# A nanobody against a four helix bundle protein

The nanobody covers a largely helical surface of its target, a four helix bundle protein from Chitinophagaceae. Aromatic and aliphatic side chains lie there among positively charged arginines and lysines.

Target sequence: MFLKLNHQKLDVYDASQRLVFECYKLCKSLPPEERFGMISQVRRAALSIHLNISEGASRKSQTERKRYYEIARGSIVELDASLDVANSLNYIRKEDISDLGKAIIRCFQILSGLMR

Starting nanobody: QVQLVESGGGLVQAGGSLRLSCAASGNIGEILRVGWYRQTPGSQRELVATIDDEDEDDAGNTNYVDSVKGRFTISGDNAKNTVYLQMSSLKPEDTAVYYCNLIVLSEEEKKILRYWGQGTQVTVSS

In silico complex, binder last:
């Protein structure tokens, strides 16, 4: 593994680490009333993205890797939908989460490439 | 940097109990998840139990793999920076190297970081 790293696997792993950081940072600005609602949902989706990417990267079988990457990509869609709701409720502005948006797009694009 | 040291493993008869400990040291930062994994030779690491970031309702922050529910309990002691795995009603199938895992938020690096211990052997004889 260490001597033979796929560039895309390393890039998506790093992007997902940053995605989770940005999600947790965002959650600190959400209202306390959302602690068991949106905050819980965003945190869970974010960790799912990273942990499934990590699990997929450790697998030797392409079929197994693709299964984990599919779960991670689905969690990205779930996260993006949660952010749409946060924006609709005026908890966030799209302009204020551009670093998170970049991480979301990058993770999604790389995962889609790895799954082809 | 964070260091994790597991202890409490050993040889035990089926039906017995063990308590694993994982002590964390260093500049730990904000903890997102602590957990226990296990691995047998030739297999991938399997999640055993986790505690996610503390919600105000503790009832919902622990998770277990189905095969250990009702037999294993994960707990933490924030004052000692230690996480525990209480294992009871042990079966030969529980034989594995058990690893502690920590996920933290790093403001300095603007990403999450994952740390692993070196593992502790648990052997359950029939």
């Amino acid at each position: 593994m260490f001597l033979k790293l796929n560039h895309q696997k390393l890039d998506v792993y790093d992007a997902s680490q940053r995605l989770v950081f940005e999600c947790y940072k965002l959650c600190k600005s959400l209202p306390p009333e959302e602690r068991f609602g949106m905050i819980s949902q965003v945190r869970r989706a974010a960790l799912s993205i990273h942990l499934n990417i990590s699990e997929g990267a450790s697998r030797k079988s392409q079929t197994e890797r693709k299964r984990y990457y599919e779960i991670a990509r689905g969690s990205i869609v779930e996260l993006d939908a949660s952010l749409d709701v946060a924006n609709s409720l005026n908890y966030i502005r799209k302009e204020d989460i551009s670093d998170l948006g970049k991480a979301i797009i990058r993770c999604f694009q790389i995962l889609s490439g790895l799954m082809r | 940097q964070v260091q994790l040291v597991e202890s409490g493993g050993g040889l035990v008869q089926a039906g017995g109990s063990l308590r694993l400990s994982c002590a964390a040291s260093g500049n730990i930062g904000e903890i997102l998840r602590v957990g226990w994994y296990r691995q047998t030779p030739g297999s991938q690491r399997e999640l055993v139990a986790t505690i996610d970031d503390e919600d105000e309702d503790d009832a919902g922050n622990t998770n277990y793999v189905d095969s250990v529910k009702g037999r294993f309990t994960i707990s933490g002691d924030n004052a000692k920076n230690t996480v525990y795995l209480q294992m009871s009603s042990l079966k030969p199938e529980d034989t594995a190297v058990y690893y502690c895992n920590l996920i933290v938020l790093s403001e300095e690096e603007k990403k999450i970081l994952r740390y692993w211990g070196q593992g502790t052997q648990v052997t359950v004889s029939s």

All structures and outcomes here come from a computer model, so they are plausible predictions that no experiment has checked. Numbering is sequential along each chain and follows no antibody scheme. Each variant is compared with the template, the best design so far, which stays in place unless a variant improves on it.

## D57W + E109Y

The binder's Asp57, in CDR2, has no lasting contact, while Glu109, in CDR3, hydrogen-bonds through its backbone to target Arg18. What happens when both become aromatic?

The predicted stability of the complex is about the same, and the template stays. Trp57 finds no partner, and Tyr109 keeps the backbone bond, which probably depends little on the side chain.

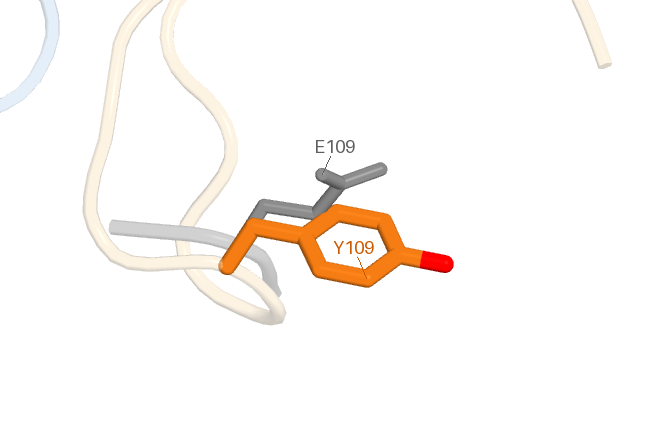
E109Y is shown with the old side chain gray and the new one orange; target residues, blue in other close-ups, are too distant to draw. Dashes in these pictures mark polar contacts in a single prediction; the text counts only contacts that most of the models share.

## L32F

Leu32, in the binder's CDR1, rests against target Tyr24. How does phenylalanine fare here?

By the model, this variant is far less likely to bind. Phe32 reaches target Val20 and Leu47 as well as Tyr24, but hydrogen bonds to target Arg18 and Ser58 disappear. The ring may be too bulky, shifting the binder despite the added contact.

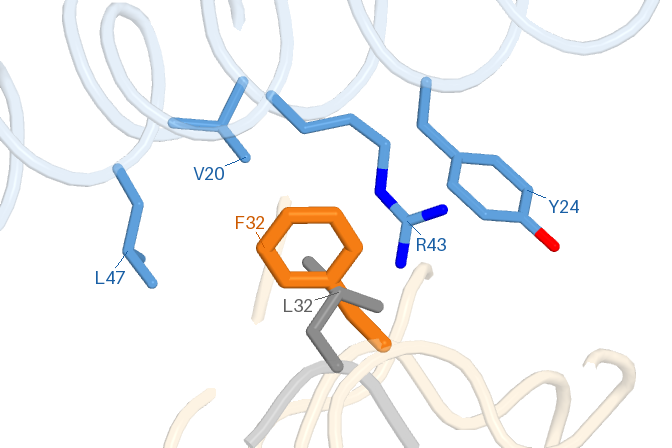
L32F is shown with target Val20, Tyr24, Arg43 and Leu47.

## E30R + R33F

In CDR1, binder Glu30 forms a salt bridge with target Lys28, and binder Arg33 grazes target Leu47 and Leu51. What follows from reversing the first charge and replacing the second with a ring?

The pair is predicted to stabilize the complex, and this variant becomes the template. Arg30 lies against target Tyr24, though near the like charge of Arg43, and Phe33 meets target Leu51. Binder Asp53 also gains bonds to target Arg35 and Ser40. Better packing and these bonds may outweigh the lost salt bridge, but neither substitution can be credited alone.

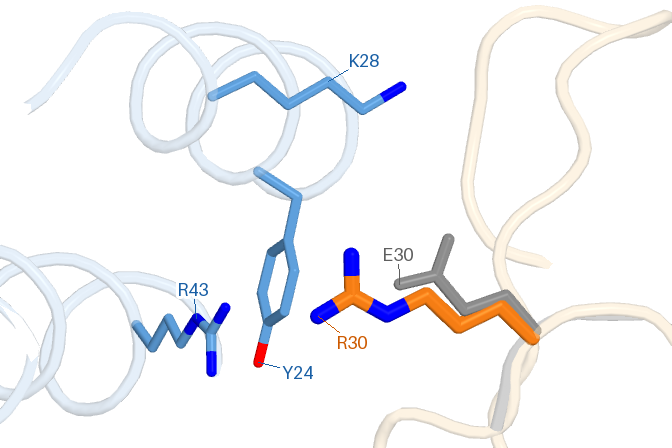
E30R is shown with target Tyr24, Lys28 and Arg43.

## R30I

Binder Arg30 touches target Tyr24 and sits close to target Arg43. What does an uncharged isoleucine do in its place?

It is predicted to destabilize the complex greatly. Ile30 holds no contact, and binder Asp53 loses its bonds to target Arg35 and Ser40. The shorter, branched side chain probably lacks the reach this position needs.

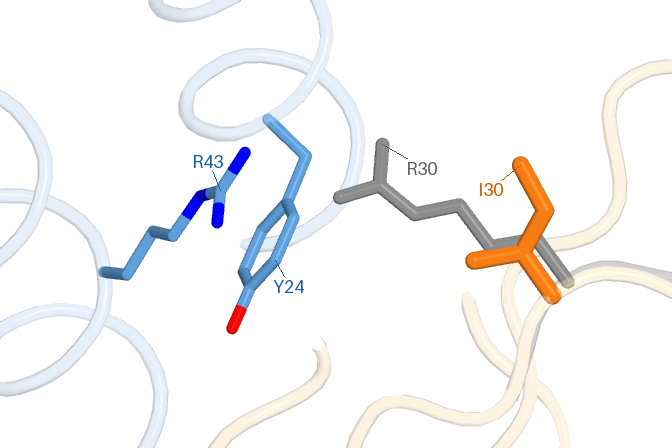
R30I is shown with target Tyr24 and Arg43.

## D53E + I103T

Binder Asp53 bonds with target Arg35, Ser40 and Arg43, while Ile103, in CDR3, skims target Leu47, His50 and Leu51. What if the acid lengthens and the isoleucine becomes threonine?

Binding becomes much less likely in the model. Neither new residue keeps a contact, and binder Asp58 loses hold of target Arg35 and Phe36. Glutamate may fit the polar network poorly, though threonine could also be responsible.

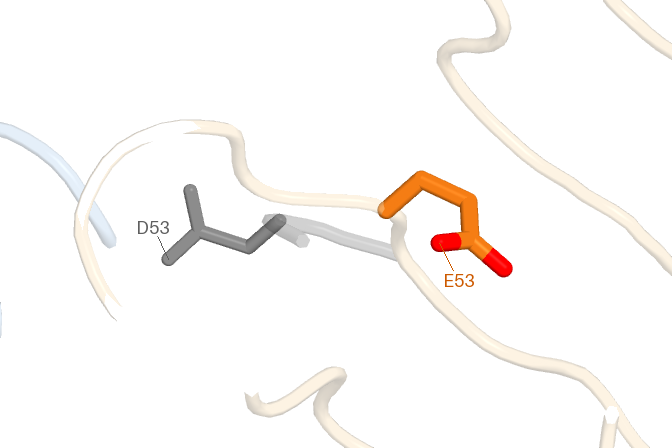
D53E is shown with the old binder laid onto the new pose and no target residue near enough to draw.

## D55Q

Asp55, in the binder's CDR2, makes salt bridges with target Arg35 and Arg43. How does neutral glutamine compare?

The model predicts a less stable complex. Gln55 still touches and hydrogen-bonds to Arg35, but the salt bridges are gone, as are binder Asp53's bonds to target Arg35 and Ser40. Negative charge appears to matter here.

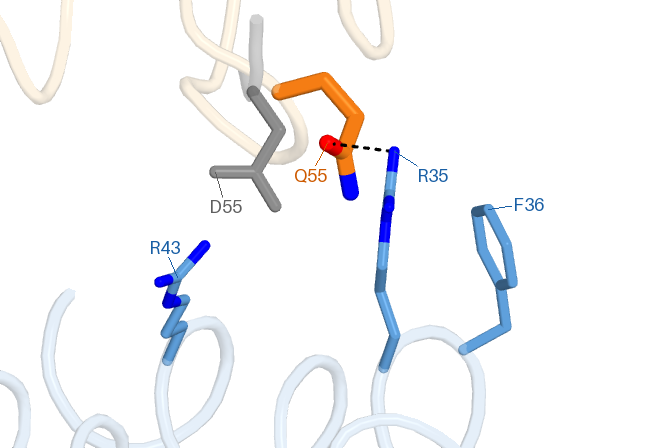
D55Q is shown with target Arg35, Phe36 and Arg43.

## F33V

Binder Phe33 sits against target Leu51. What is the effect of a smaller hydrophobic side chain?

The variant is less likely to bind, by the model. Val33 touches target Leu47 instead, and binder Asp53 loses its bonds to target Arg35 and Ser40. The ring's reach to Leu51 may help seat the neighboring loops.

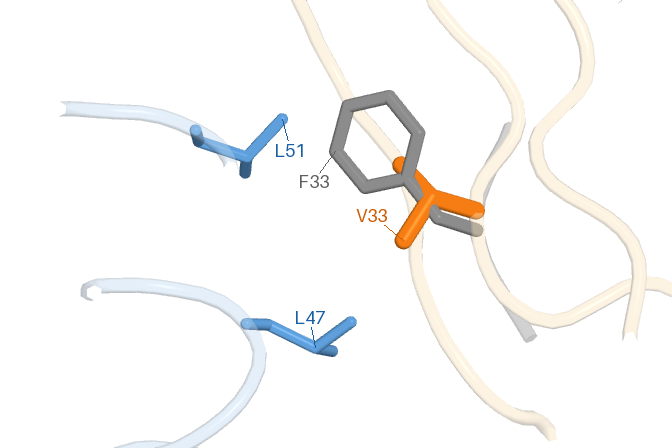
F33V is shown with target Leu47 and Leu51.

## L105F + E107R

In CDR3, binder Leu105 contacts target Phe21 and Tyr24, while binder Glu107 touches Phe21 and pairs with target Lys28. What do a ring and a reversed charge bring?

Predicted binding is far less likely, and the model cannot place the binder reliably. Crowding or repulsion from Lys28 is conceivable, but there are no dependable contacts to check.

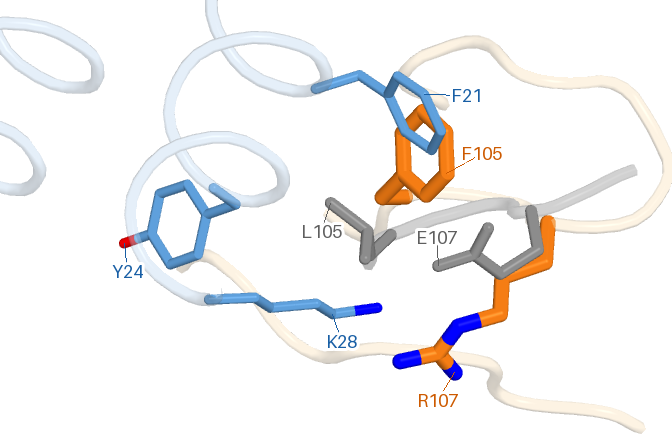
L105F + E107R is laid onto the template's pose, beside target Phe21, Tyr24 and Lys28.

## D55E + K110Y

Binder Asp55 pairs with target Arg35 and Arg43, and Lys110, in CDR3, leans on target Phe21. How do glutamate and tyrosine perform?

Together they are predicted to destabilize the complex. Glu55 keeps the salt bridges, and Tyr110 touches target Arg18 as well as Phe21, so the local contacts do not explain the result. The cost may lie in binder Asp53's lost bonds to target Arg35 and Ser40.

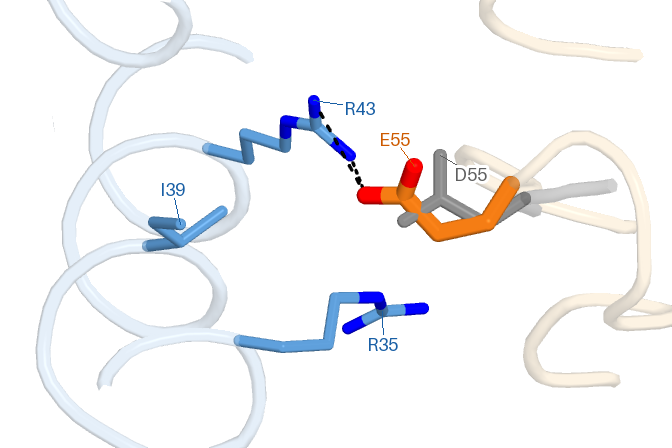
D55E is shown with target Arg35, Ile39 and Arg43.

## S106Q + E107W

Ser106, in the binder's CDR3, only brushes target Phe21, while its neighbor Glu107 touches that ring and pairs with target Lys28. What happens when both grow?

The model makes this variant less likely to bind. Gln106 remains marginal, and Trp107 lies against target Phe21, Lys25 and Lys28. That packing apparently cannot repay the lost salt bridge and binder Asp53's weakened network.

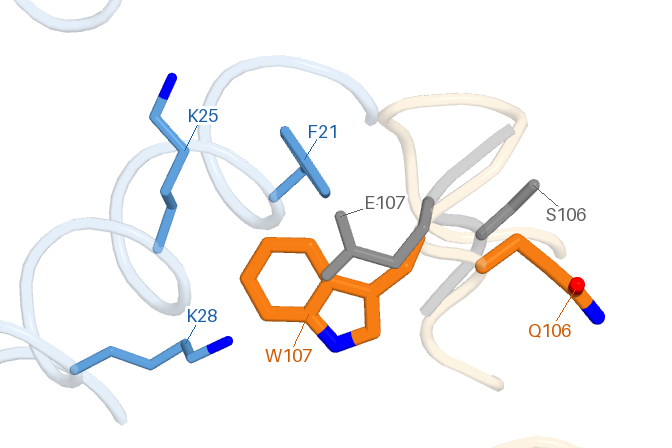
S106Q + E107W is shown with target Phe21, Lys25 and Lys28.

## D55W + S106M

Binder Asp55 engages target Arg35 and Arg43, whereas binder Ser106 hardly reaches target Phe21. What comes of making both hydrophobic?

A destabilized complex is predicted. Trp55 has no lasting contact, and Met106 adds little. Binder Glu54 picks up a salt bridge to Arg35, but binder Asp53 and Asp58 lose bonds, suggesting that the acidic loop rearranges unfavorably.

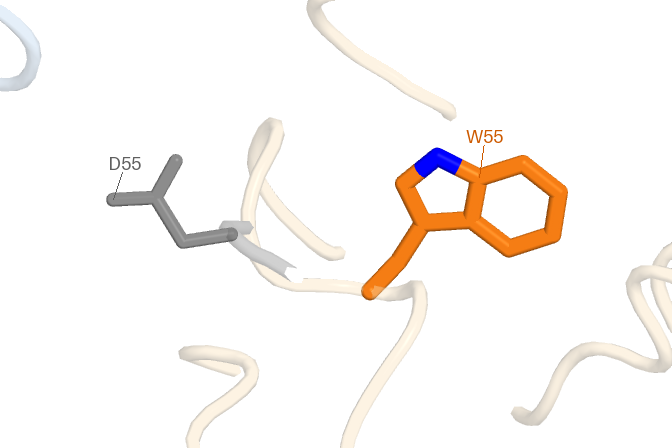
D55W is shown with the old binder laid onto the new pose and no target residue within drawing range.

## K111I + I112N

In CDR3, binder Lys111 lies along target Gln17 and Arg18. Binder Ile112 makes backbone hydrogen bonds with Gln17 and nestles against target Val20 and His50. What if the first turns hydrophobic and the second polar?

The variant is much less likely to bind, according to the model, which finds no trustworthy arrangement for the complex. Losing a hydrophobic anchor at Ile112 is a plausible cause, but the substitutions are not tested separately.

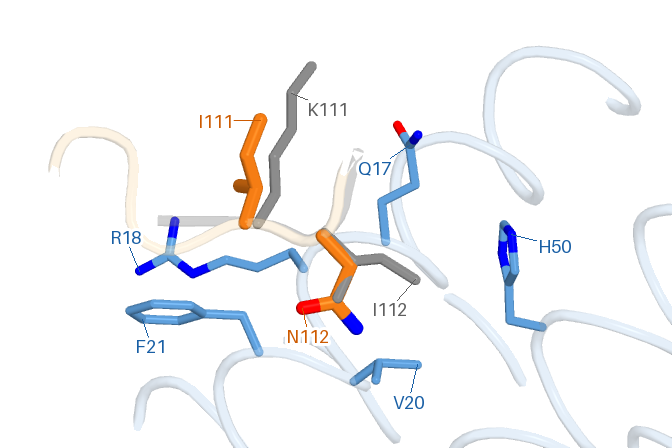
K111I + I112N is laid onto the template's pose, beside target Gln17, Arg18, Val20, Phe21 and His50.

## R114G

Arg114, in the binder's CDR3, hydrogen-bonds to target Ser54. What does removing its side chain do?

This substitution is predicted to destabilize the complex. Gly114 makes no lasting contact, so the missing bond, perhaps with added backbone flexibility, is the likely cause.

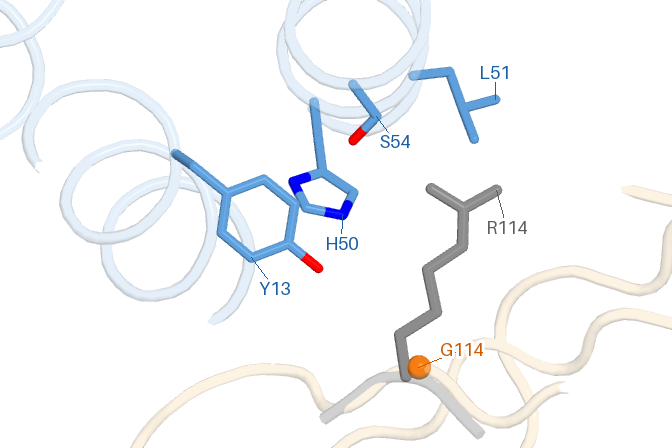
R114G is shown with target Tyr13, His50, Leu51 and Ser54.

## R30E + L105R

Binder Arg30 and Leu105 both touch target Tyr24, and Leu105 also meets target Phe21. What results from restoring Glu30 while placing arginine at 105?

Modelled binding becomes less likely. Glu30 regains its salt bridge with target Lys28, while binder Glu107 loses its own. Arg105 touches target Phe21 and Lys25 but leaves Tyr24, and nearby Lys28 probably repels it.

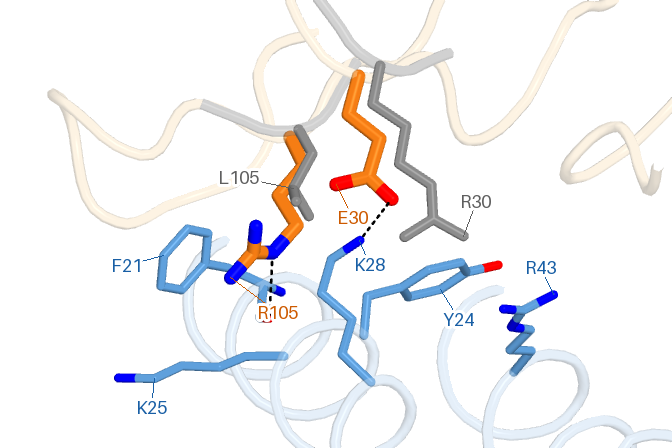
R30E + L105R is shown with target Phe21, Tyr24, Lys25, Lys28 and Arg43.

## L105R + E107D

Binder Leu105 covers target Phe21 and Tyr24, and binder Glu107 reaches target Phe21 and Lys28. How does arginine at 105 fare beside a shorter acid?

The predicted destabilization is large. Arg105 keeps Phe21 but sits near Lys28, Asp107 makes no salt bridge, and binder Arg30 slips off Tyr24. Uncompensated positive charge and lost packing probably both contribute.

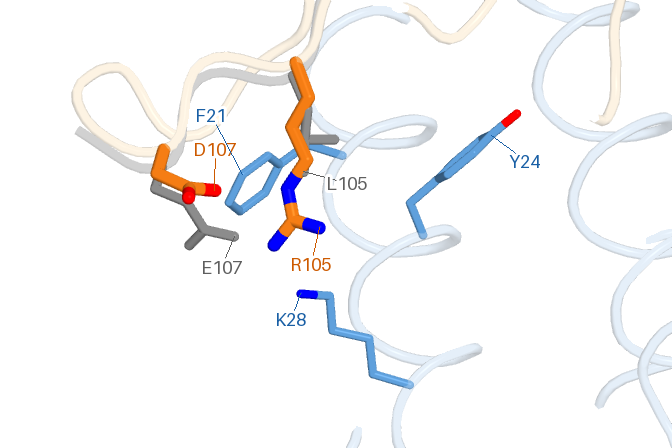
L105R + E107D is shown with target Phe21, Tyr24 and Lys28.

## L32V

Binder Leu32 contacts target Tyr24. What changes with the smaller valine?

Valine is predicted to stabilize the complex, and it is carried into the template. Val32 still touches Tyr24, so the contacts offer no clear explanation. Taken with L32F, the result suggests that a compact side chain fits best.

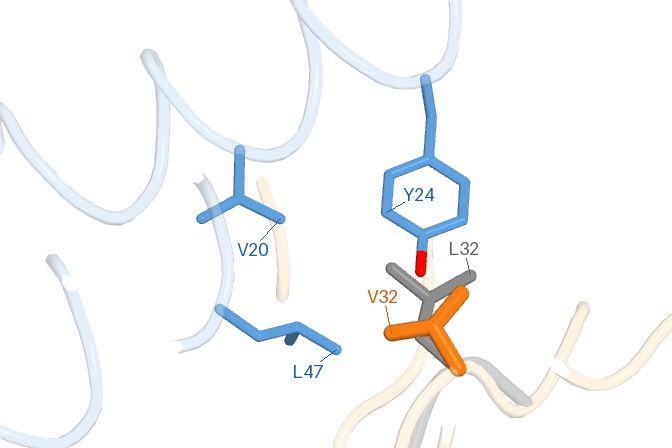
L32V is shown with target Val20, Tyr24 and Leu47.

## D53K

Binder Asp53 bonds with target Arg35, Ser40 and Arg43. What happens when its charge is reversed?

By the model, binding is less likely. Lys53 loses those partners and only grazes target Tyr24, while binder Asp58 leaves target Phe36. Repulsion from the arginines is a likely reason.

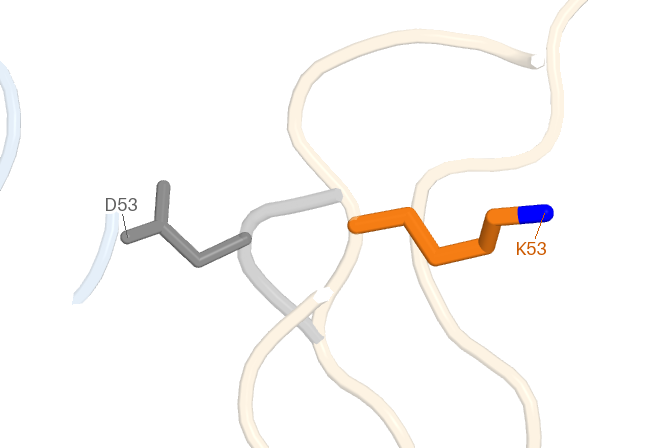
D53K is shown with the old binder laid onto the new pose and no target residue close enough to appear.

## The resulting design

The best design carries E30R + L32V + R33F and is, by the model, far more likely to bind than the starting nanobody. Its interface is predicted with confidence.

Final sequence: QVQLVESGGGLVQAGGSLRLSCAASGNIGRIVFVGWYRQTPGSQRELVATIDDEDEDDAGNTNYVDSVKGRFTISGDNAKNTVYLQMSSLKPEDTAVYYCNLIVLSEEEKKILRYWGQGTQVTVSS

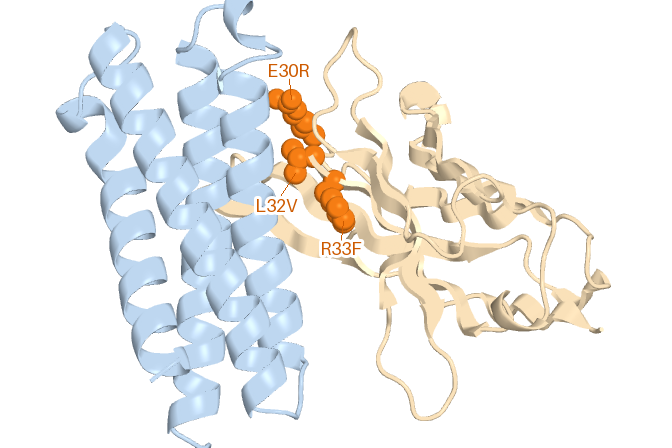
The final complex is shown with the target pale blue, the binder pale orange and the side chains of E30R + L32V + R33F as orange spheres.

## What this target wants from a binder

In CDR1, the predictions favor a long arginine at 30 and a compact valine at 32 against target Tyr24, with phenylalanine at 33 reaching target Leu51. In CDR2, they favor aspartates at 53 and 55 facing target Arg35 and Arg43, supported by binder Asp58.

In CDR3, the favored design keeps hydrophobic Leu105 on target Phe21 and Tyr24, acidic Glu107 beside target Lys28, Ile112 against target Gln17, Val20 and His50, and Arg114 bonded to target Ser54. The evidence for binder positions 105, 107 and 112 comes only from paired substitutions.

The predictions argue against a bulky ring at binder position 32, isoleucine at 30, loss of the acids at 53 and 55, and positive charge at 105 or 107. Extra contact alone is a poor guide, since larger side chains can touch more of the target while bonds elsewhere are lost.